Nanobody variants against large ribosomal subunit protein uL30m

The target was large ribosomal subunit protein uL30m from Ascomycota: MSYFRITLMRSGIGLPKRTQGVLKALGLRHRMKTVFYPVTPEVAGQIMKVKELISVREVEKPLTKEELREERKPDPGYYIETAMPRRQA

The starting nanobody, numbered sequentially along its chain, was: EVQLVESGGGLVQPGRSLTLSCAASGFTSGINLMGWYRQAPGKQRELVAYILLPVTHYADSVKGRFTISRDNAKNSIYLQMNSLRPEDTALYYCAAHDTVRSRLDYWGQGTQVTVSS

Modelled complex:
Amino acid sequence: MSYFRITLMRSGIGLPKRTQGVLKALGLRHRMKTVFYPVTPEVAGQIMKVKELISVREVEKPLTKEELREERKPDPGYYIETAMPRRQA
Amino acid sequence: EVQLVESGGGLVQPGRSLTLSCAASGFTSGINLMGWYRQAPGKQRELVAYILLPVTHYADSVKGRFTISRDNAKNSIYLQMNSLRPEDTALYYCAAHDTVRSRLDYWGQGTQVTVSS
């Protein structure tokens, strides 16, 4: 069973009520929110209606909130730089 | 860099069949949505069919007559058009959407299908 991994990339604010209704039905209220739905024709139809606002990937299983949080963690905020020379661009 | 090349259009009699092909090159791994649109003279472009991952969808006017399919190994999609009607006359476009980046739609130049006696 495959899943759509859907992330809202752009706000629906100012768009028609119909478009905002689709986003609400998908549970996509805030930018960068990620939701998972089974790969079905009904969900695909909703995606098509808002495809300009979302990012979609296929995944084998949904991620938990904890797993999503781990994906978005930044690096610790500093590095001990002892043996990494600067590279020219 | 992504390029879509349609082929298979032509002039056919009503009731006959035609197969359109769309070959894609330069694809990244983010192109999960491909489909066919058509535009008749004086009308707006309309969706004919799409494949979003394994899910297919058809416009009501073509259900049961048209079949979309995808060959991932060749990065190609096809549209099998059966029982063609004069109303199917249009310029048919292949389209792809980068579902990962969500910014880019790619379009072919179109292939003409004319259904006439």
């Amino acid at each position: 069973m495959s899943y759509f991994r859907i992330t809202l990339m752009r706000s629906g604010i100012g768009l028609p009520k119909r478009t905002q209704g689709v986003l609400k039905a998908l549970g996509l209220r805030h930018r960068m929110k990620t939701v998972f739905y089974p790969v079905t024709p009904e969900v695909a139809g909703q995606i098509m209606k808002v495809k300009e606002l979302i990012s979609v990937r296929e995944v084998e299983k949904p991620l938990t909130k904890e797993e999503l949080r781990e994906e978005r963690k930044p690096d610790p905020g500093y590095y001990i730089e002892t043996a990494m020379p600067r590279r020219q661009a | 860099e992504v390029q879509l090349v349609e082929s298979g259009g032509g002039l056919v009699q009503p009731g006959r069949s035609l197969t359109l092909s769309c070959a894609a090159s330069g694809f990244t791994s983010g192109i999960n949505l491909m489909g066919w649109y058509r535009q008749a003279p004086g009308k707006q472009r309309e969706l004919v069919a799409y494949i979003l991952l394994p899910v297919t969808h058809y416009a009501d006017s073509v259900k049961g007559r048209f079949t979309i399919s995808r060959d991932n190994a060749k990065n190609s999609i096809y549209l099998q058009m059966n029982s063609l009607r004069p109303e199917d006359t249009a310029l048919y476009y292949c389209a792809a959407h980068d579902t990962v980046r969500s910014r880019l739609d790619y379009w072919g130049q179109g292939t003409q299908v004319t259904v006439s006696s």

All structures and changes in binding described here were predicted by computer, and none was measured experimentally.

The first step changed the binder's Y to A at position 50 and V to I at position 100, and scored below the starting design, which remained the template. Y50 in CDR2 had rested on target M48, while V100 in CDR3 lay against target R57 and hydrogen-bonded through its backbone to target S55. The variant could not be placed reliably. Losing an aromatic ring beside methionine seemed the likelier cost, though the substitutions were not separated.

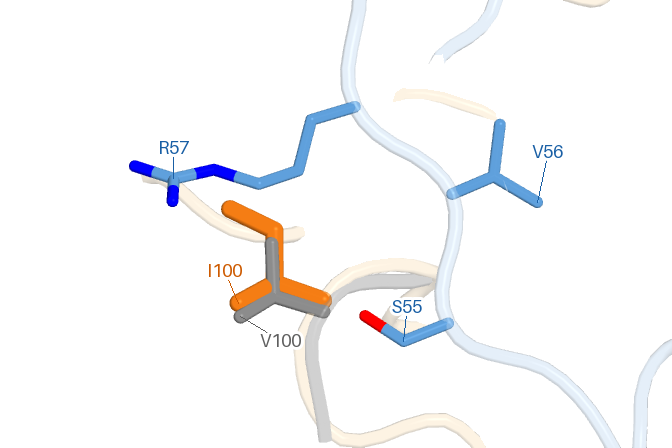
V to I at position 100, with the old side chain gray, the new one orange and target S55, V56 and R57 blue. Each close-up shows one of several predicted models, with close polar atoms joined by dashes; the text follows the consensus of the predictions, so the two can differ.

With L to Y at position 53 and T to M at position 99, the modelled interface deteriorated sharply. Binder L53 had touched target F4 and E58, and T99 had paired backbone to backbone with target V56, adding a further hydrogen bond to that main chain. Methionine lacks threonine's hydroxyl and β-branching, which may have mattered, but no dependable pose emerged to show it.

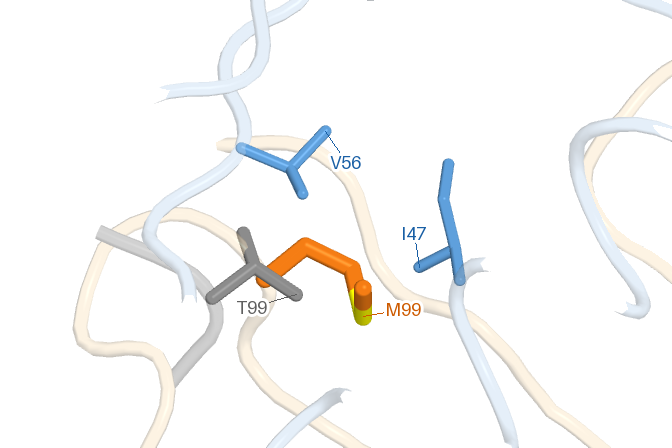
T to M at position 99, beside target I47 and V56.

Substituting L to D at position 33 and V to A at position 55 was expected to hurt badly. Binder L33 had leaned on target M48 and K51, and V55 had covered target V39, T40, P41 and A44. The variant's position was uncertain. Burying a carboxylate beside methionine and trimming the valine could each have weakened nonpolar packing.

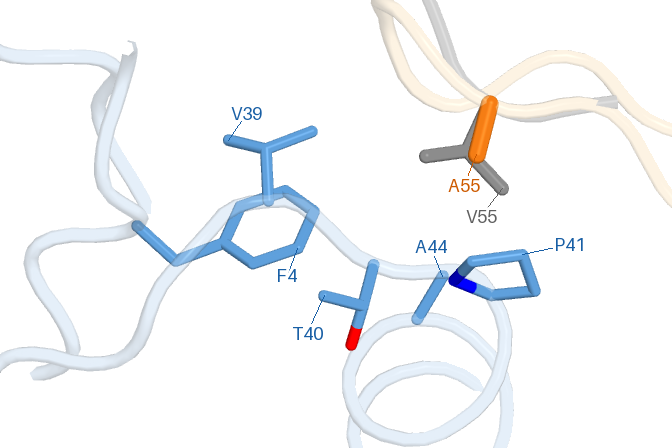
V to A at position 55, overlaid on the template's pose near target V39, T40, P41 and A44.

S to A at position 102 with R to G at position 103 underperformed the template in silico. Binder S102 had hydrogen-bonded to target R10, while R103 held a like charge near that arginine. No clear pose resulted, but any relief of repulsion was perhaps outweighed by the missing hydroxyl or a more flexible CDR3.

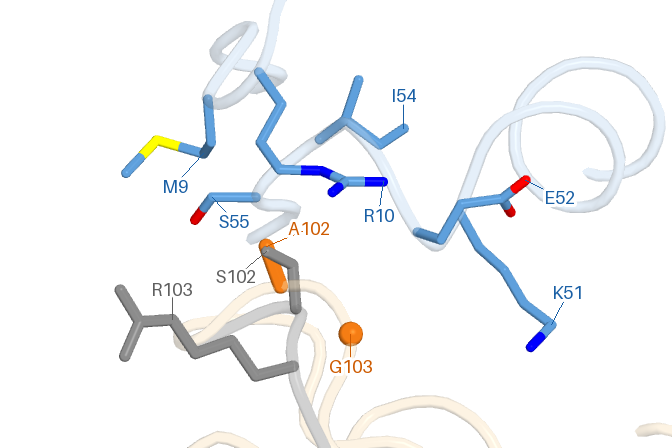
S to A at position 102 and R to G at position 103, with target R10, K51, E52 and I54.

The next step, L to I at position 52 and R to S at position 103, scored far below the template. Binder L52 had nestled among target F4, A44 and I47, and R103 had sat near target R10. Isoleucine branches closer to the backbone and might fit that hydrophobic patch poorly. Without a trustworthy pose, however, loss of the arginine could not be excluded as the cause.

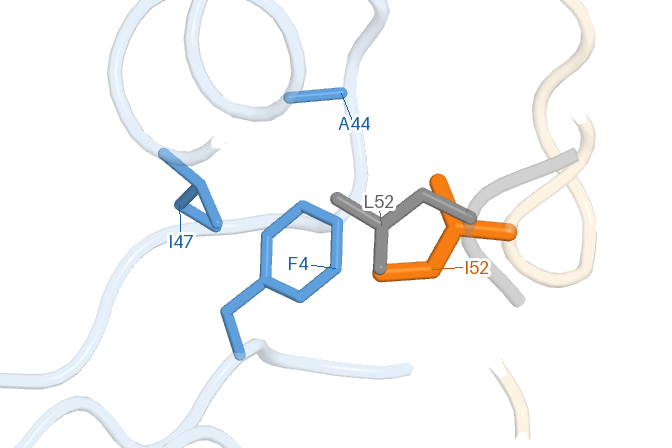
L to I at position 52, superimposed on the template's pose among target F4, A44 and I47.

L to R at position 33 and T to L at position 99 together made the modelled interface deteriorate severely. The binder gained a charge where leucine had met target M48 and K51, and lost a hydroxyl beside the backbone of target V56. Repulsion from the lysine and weaker hydrogen bonding were both plausible, although the new contacts could not be established.

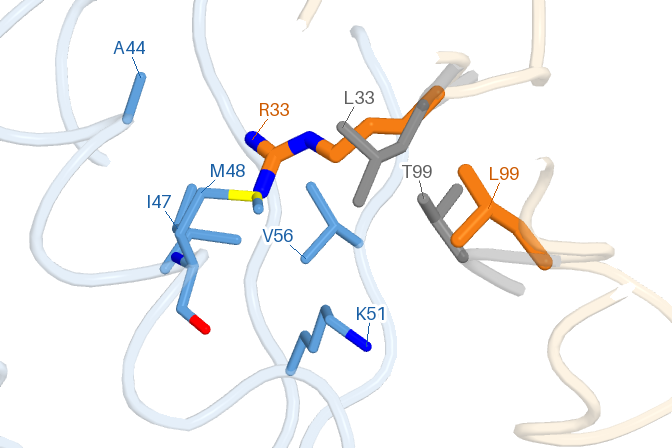
L to R at position 33 and T to L at position 99, laid onto the template's pose by target M48, K51 and V56.

A variant carrying L to G at position 53 and T to R at position 99 also scored far lower. Glycine left no side chain to meet target F4 and E58, and arginine put a long, charged group where threonine had bonded to target V56. Either could have accounted for the lack of a well-defined pose.

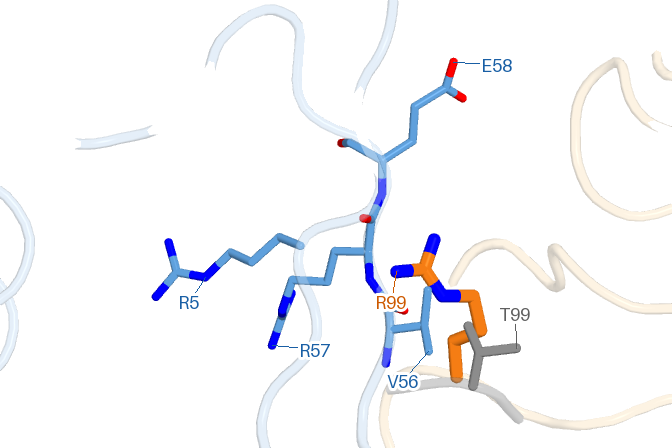
T to R at position 99, overlaid on the template's pose with target R5, V56, R57 and E58.

Combining Y to A at position 50 with S to A at position 102 was expected to hurt. This removed both the ring against target M48 and the hydroxyl near target R10, and left the docking uncertain. Each substitution had already appeared in a losing pair, but neither had been tested alone.

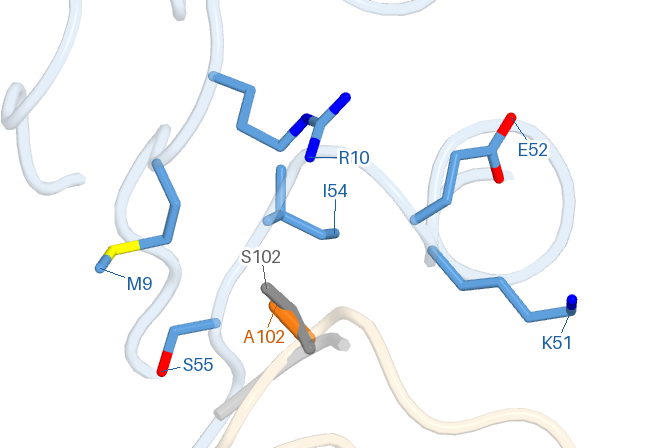
S to A at position 102, near target R10, K51, E52 and I54.

Paired instead with R to G at position 103, Y to A at position 50 greatly underperformed in silico. Again the ring on target M48 was gone and no reliable pose was found. Removing the positive charge near target R10 offered no rescue, suggesting that repulsion there was not the main limitation.

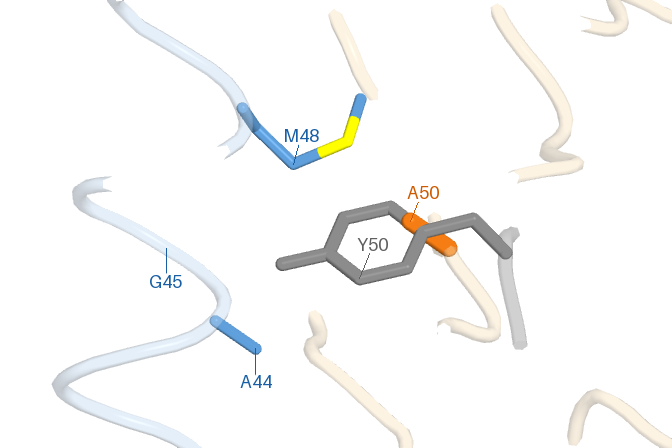
Y to A at position 50, facing target A44, G45 and M48.

V to K at position 55 and R to E at position 103 scored far below the template. Glutamate could in principle have attracted target R10, but the prediction was too uncertain to support a salt bridge. Lysine may have been too long and polar for valine's place against target V39, T40, P41 and A44.

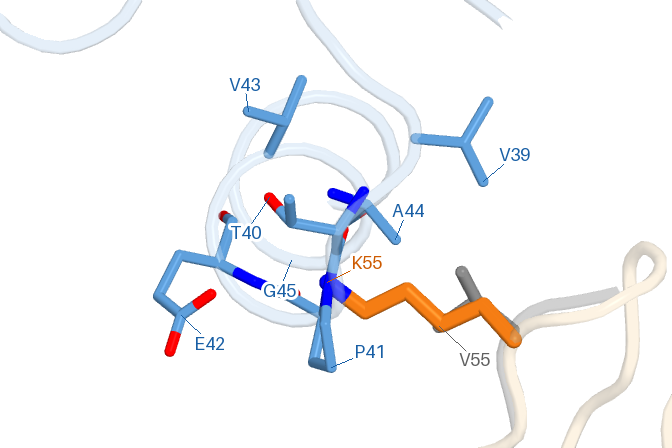
V to K at position 55, set onto the template's pose beside target V39 through G45.

When L to D at position 33 accompanied V to I at position 100, the modelled interface deteriorated greatly. The binder had no settled placement. A slightly larger side chain by target R57 was a mild change, so suspicion fell on the aspartate, which replaced leucine's hydrophobic contact with target M48 and K51.

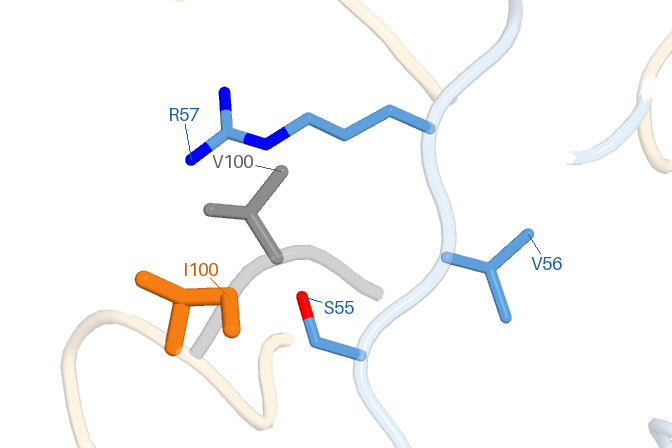
V to I at position 100, superimposed on the template's pose with target S55, V56 and R57.

N to I at position 32 and P to S at position 54 scored far above the template, and both were carried forward. Binder N32 had only grazed target V56, whereas isoleucine packed against it. Serine kept little of proline's contact with target V39, but binder L53 now reached that valine. The gain could have come from added hydrophobic contact, from freeing CDR2 of proline's backbone constraint, or both.

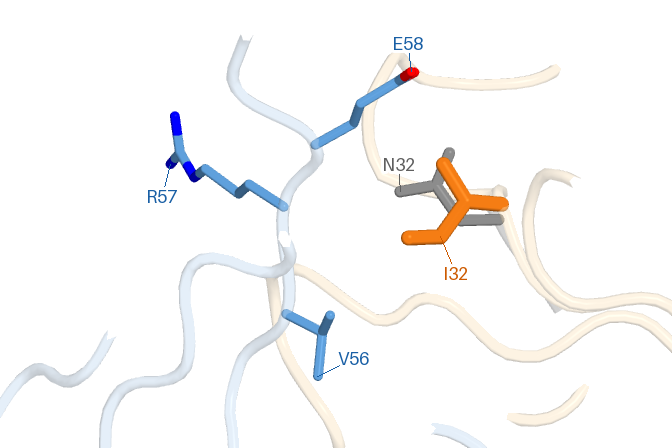
N to I at position 32, alongside target V56, R57 and E58.

On this new template, L to R at position 53 and S to L at position 54 were expected to hurt considerably. Binder L53 had contacted target F4, V39 and E58, with S54 just brushing V39. The variant gave no convincing pose. Arginine may have suited the nonpolar part of this patch poorly despite the nearby glutamate, or leucine may have crowded the loop.

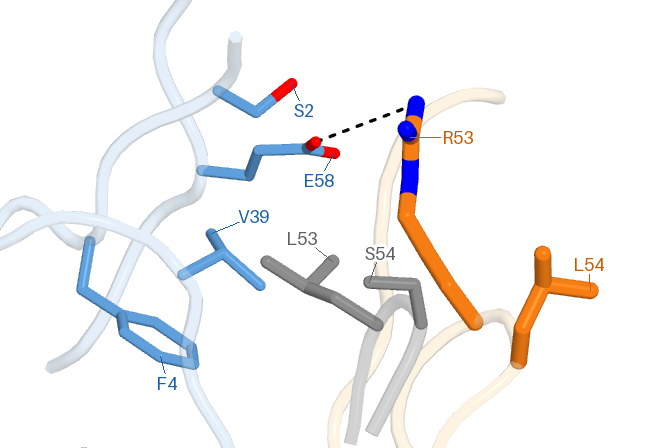
L to R at position 53 and S to L at position 54, with target S2, F4, V39 and E58.

The modelled interface improved with H to W at position 57 and V to I at position 100, and this variant became the template. Neither residue at binder position 57 touched the target consistently, and I100 kept valine's backbone hydrogen bond to target S55 and its packing against target R57. The contacts therefore did not explain the gain.

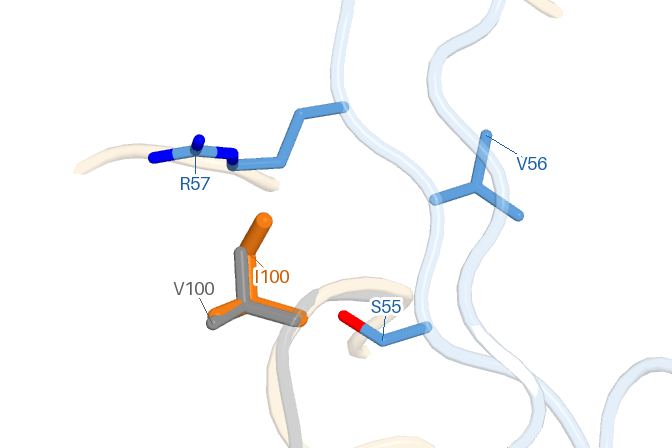
V to I at position 100, next to target S55, V56 and R57.

L to N at position 33 with L to V at position 52 underperformed by a wide margin in silico. Binder L33 had rested on target M48, and L52 on target F4, A44 and I47. The new contacts were unresolved, but making one leucine polar and shortening the other probably eroded the hydrophobic packing along the target helix.

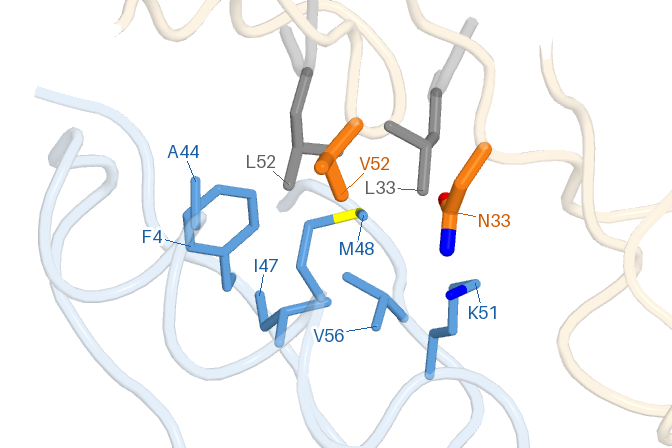
L to N at position 33 and L to V at position 52, with target F4, A44, I47 and M48.

Changing H to I at position 97 and D to N at position 105 scored far below the template. Binder I97 still lay against target K51 but could not make histidine's hydrogen bond to its backbone. Neutral N105 lost the salt bridge to the same lysine. Removing a like charge near target E52 and gaining a bond from binder S102 to the backbone of target I54 did not compensate, suggesting that the polar grip on K51 mattered.

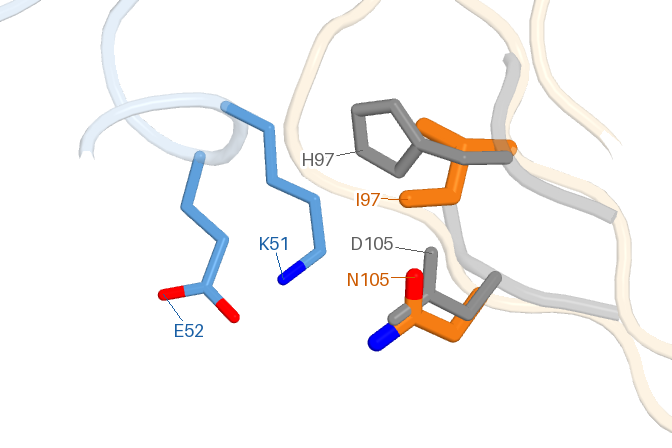
H to I at position 97 and D to N at position 105, beside target K51 and E52.

I to N at position 32 and L to F at position 53 outperformed the template in silico, and both were kept. Binder I32 had by now only skimmed target V56, and asparagine made no steady contact. F53 retained target F4 and E58 and exchanged V39 for V56 and R57, so the broader ring plausibly covered the strand better. Binder S102 also gained hydrogen bonds to target R10 and the backbones of K51 and E52. Binder V55 lost touch with target T40, and D105 no longer sat close to target E52.

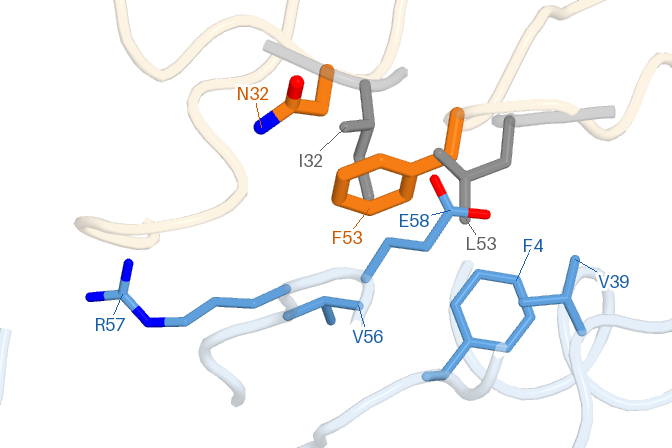
I to N at position 32 and L to F at position 53, with target F4, V39, V56, R57 and E58.

With Y to A at position 50 and T to S at position 99, the modelled interface deteriorated sharply, and the template was retained. Binder A50 still touched target M48, while S99 kept the hydrogen bonds to target V56 but lost threonine's packing there. Binder L47 and W57 now met target M48 and G45, respectively, binder V55 traded target A44 for V39, and S102 lost its bonds to the backbones of target K51 and E52. The smaller side chains apparently let the binder settle differently, though neither could be blamed alone.

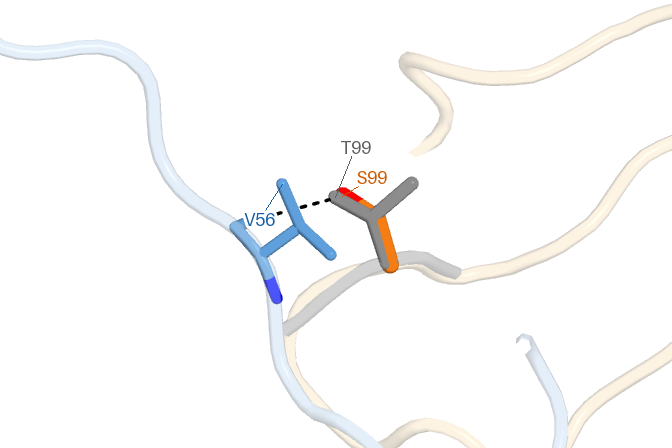
T to S at position 99, against target V56.

The best design scored far above the start and carried L to F at position 53, P to S at position 54, H to W at position 57 and V to I at position 100: EVQLVESGGGLVQPGRSLTLSCAASGFTSGINLMGWYRQAPGKQRELVAYILFSVTWYADSVKGRFTISRDNAKNSIYLQMNSLRPEDTALYYCAAHDTIRSRLDYWGQGTQVTVSS

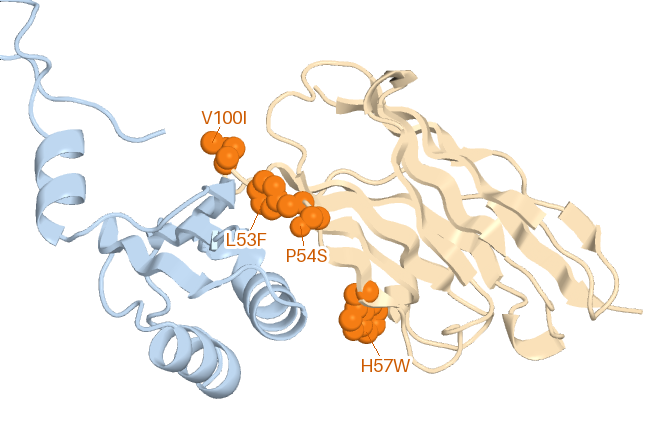
The final complex, with the target pale blue, the binder pale orange and side chains that differ from the start as orange spheres.

Overall, the predictions favored hydrophobic cover for the target's helix and neighboring strands. Binder L33 and Y50 lay on target M48, L52 among F4, A44 and I47, and V55 on P41 and A44, while aromatic F53 spanned target F4 and V56 to E58, with a small serine beside it at position 54. From CDR3 they favored well-placed polar groups: T99 bonding to and packing against target V56, H97 and D105 holding target K51, and S102 bonding to target R10 and nearby backbone. Binder I100 added a backbone bond to target S55 and packing on R57.

The predictions disfavored variants with charged or polar residues at binder position 33, positive charge at 53 or 55, smaller side chains at 50, 52, 53 or 55, a replacement for L52 or T99, or no polar partners for target K51. Removing R103 never came with a gain either. Because every step changed two residues, these preferences remained inferences about the individual positions.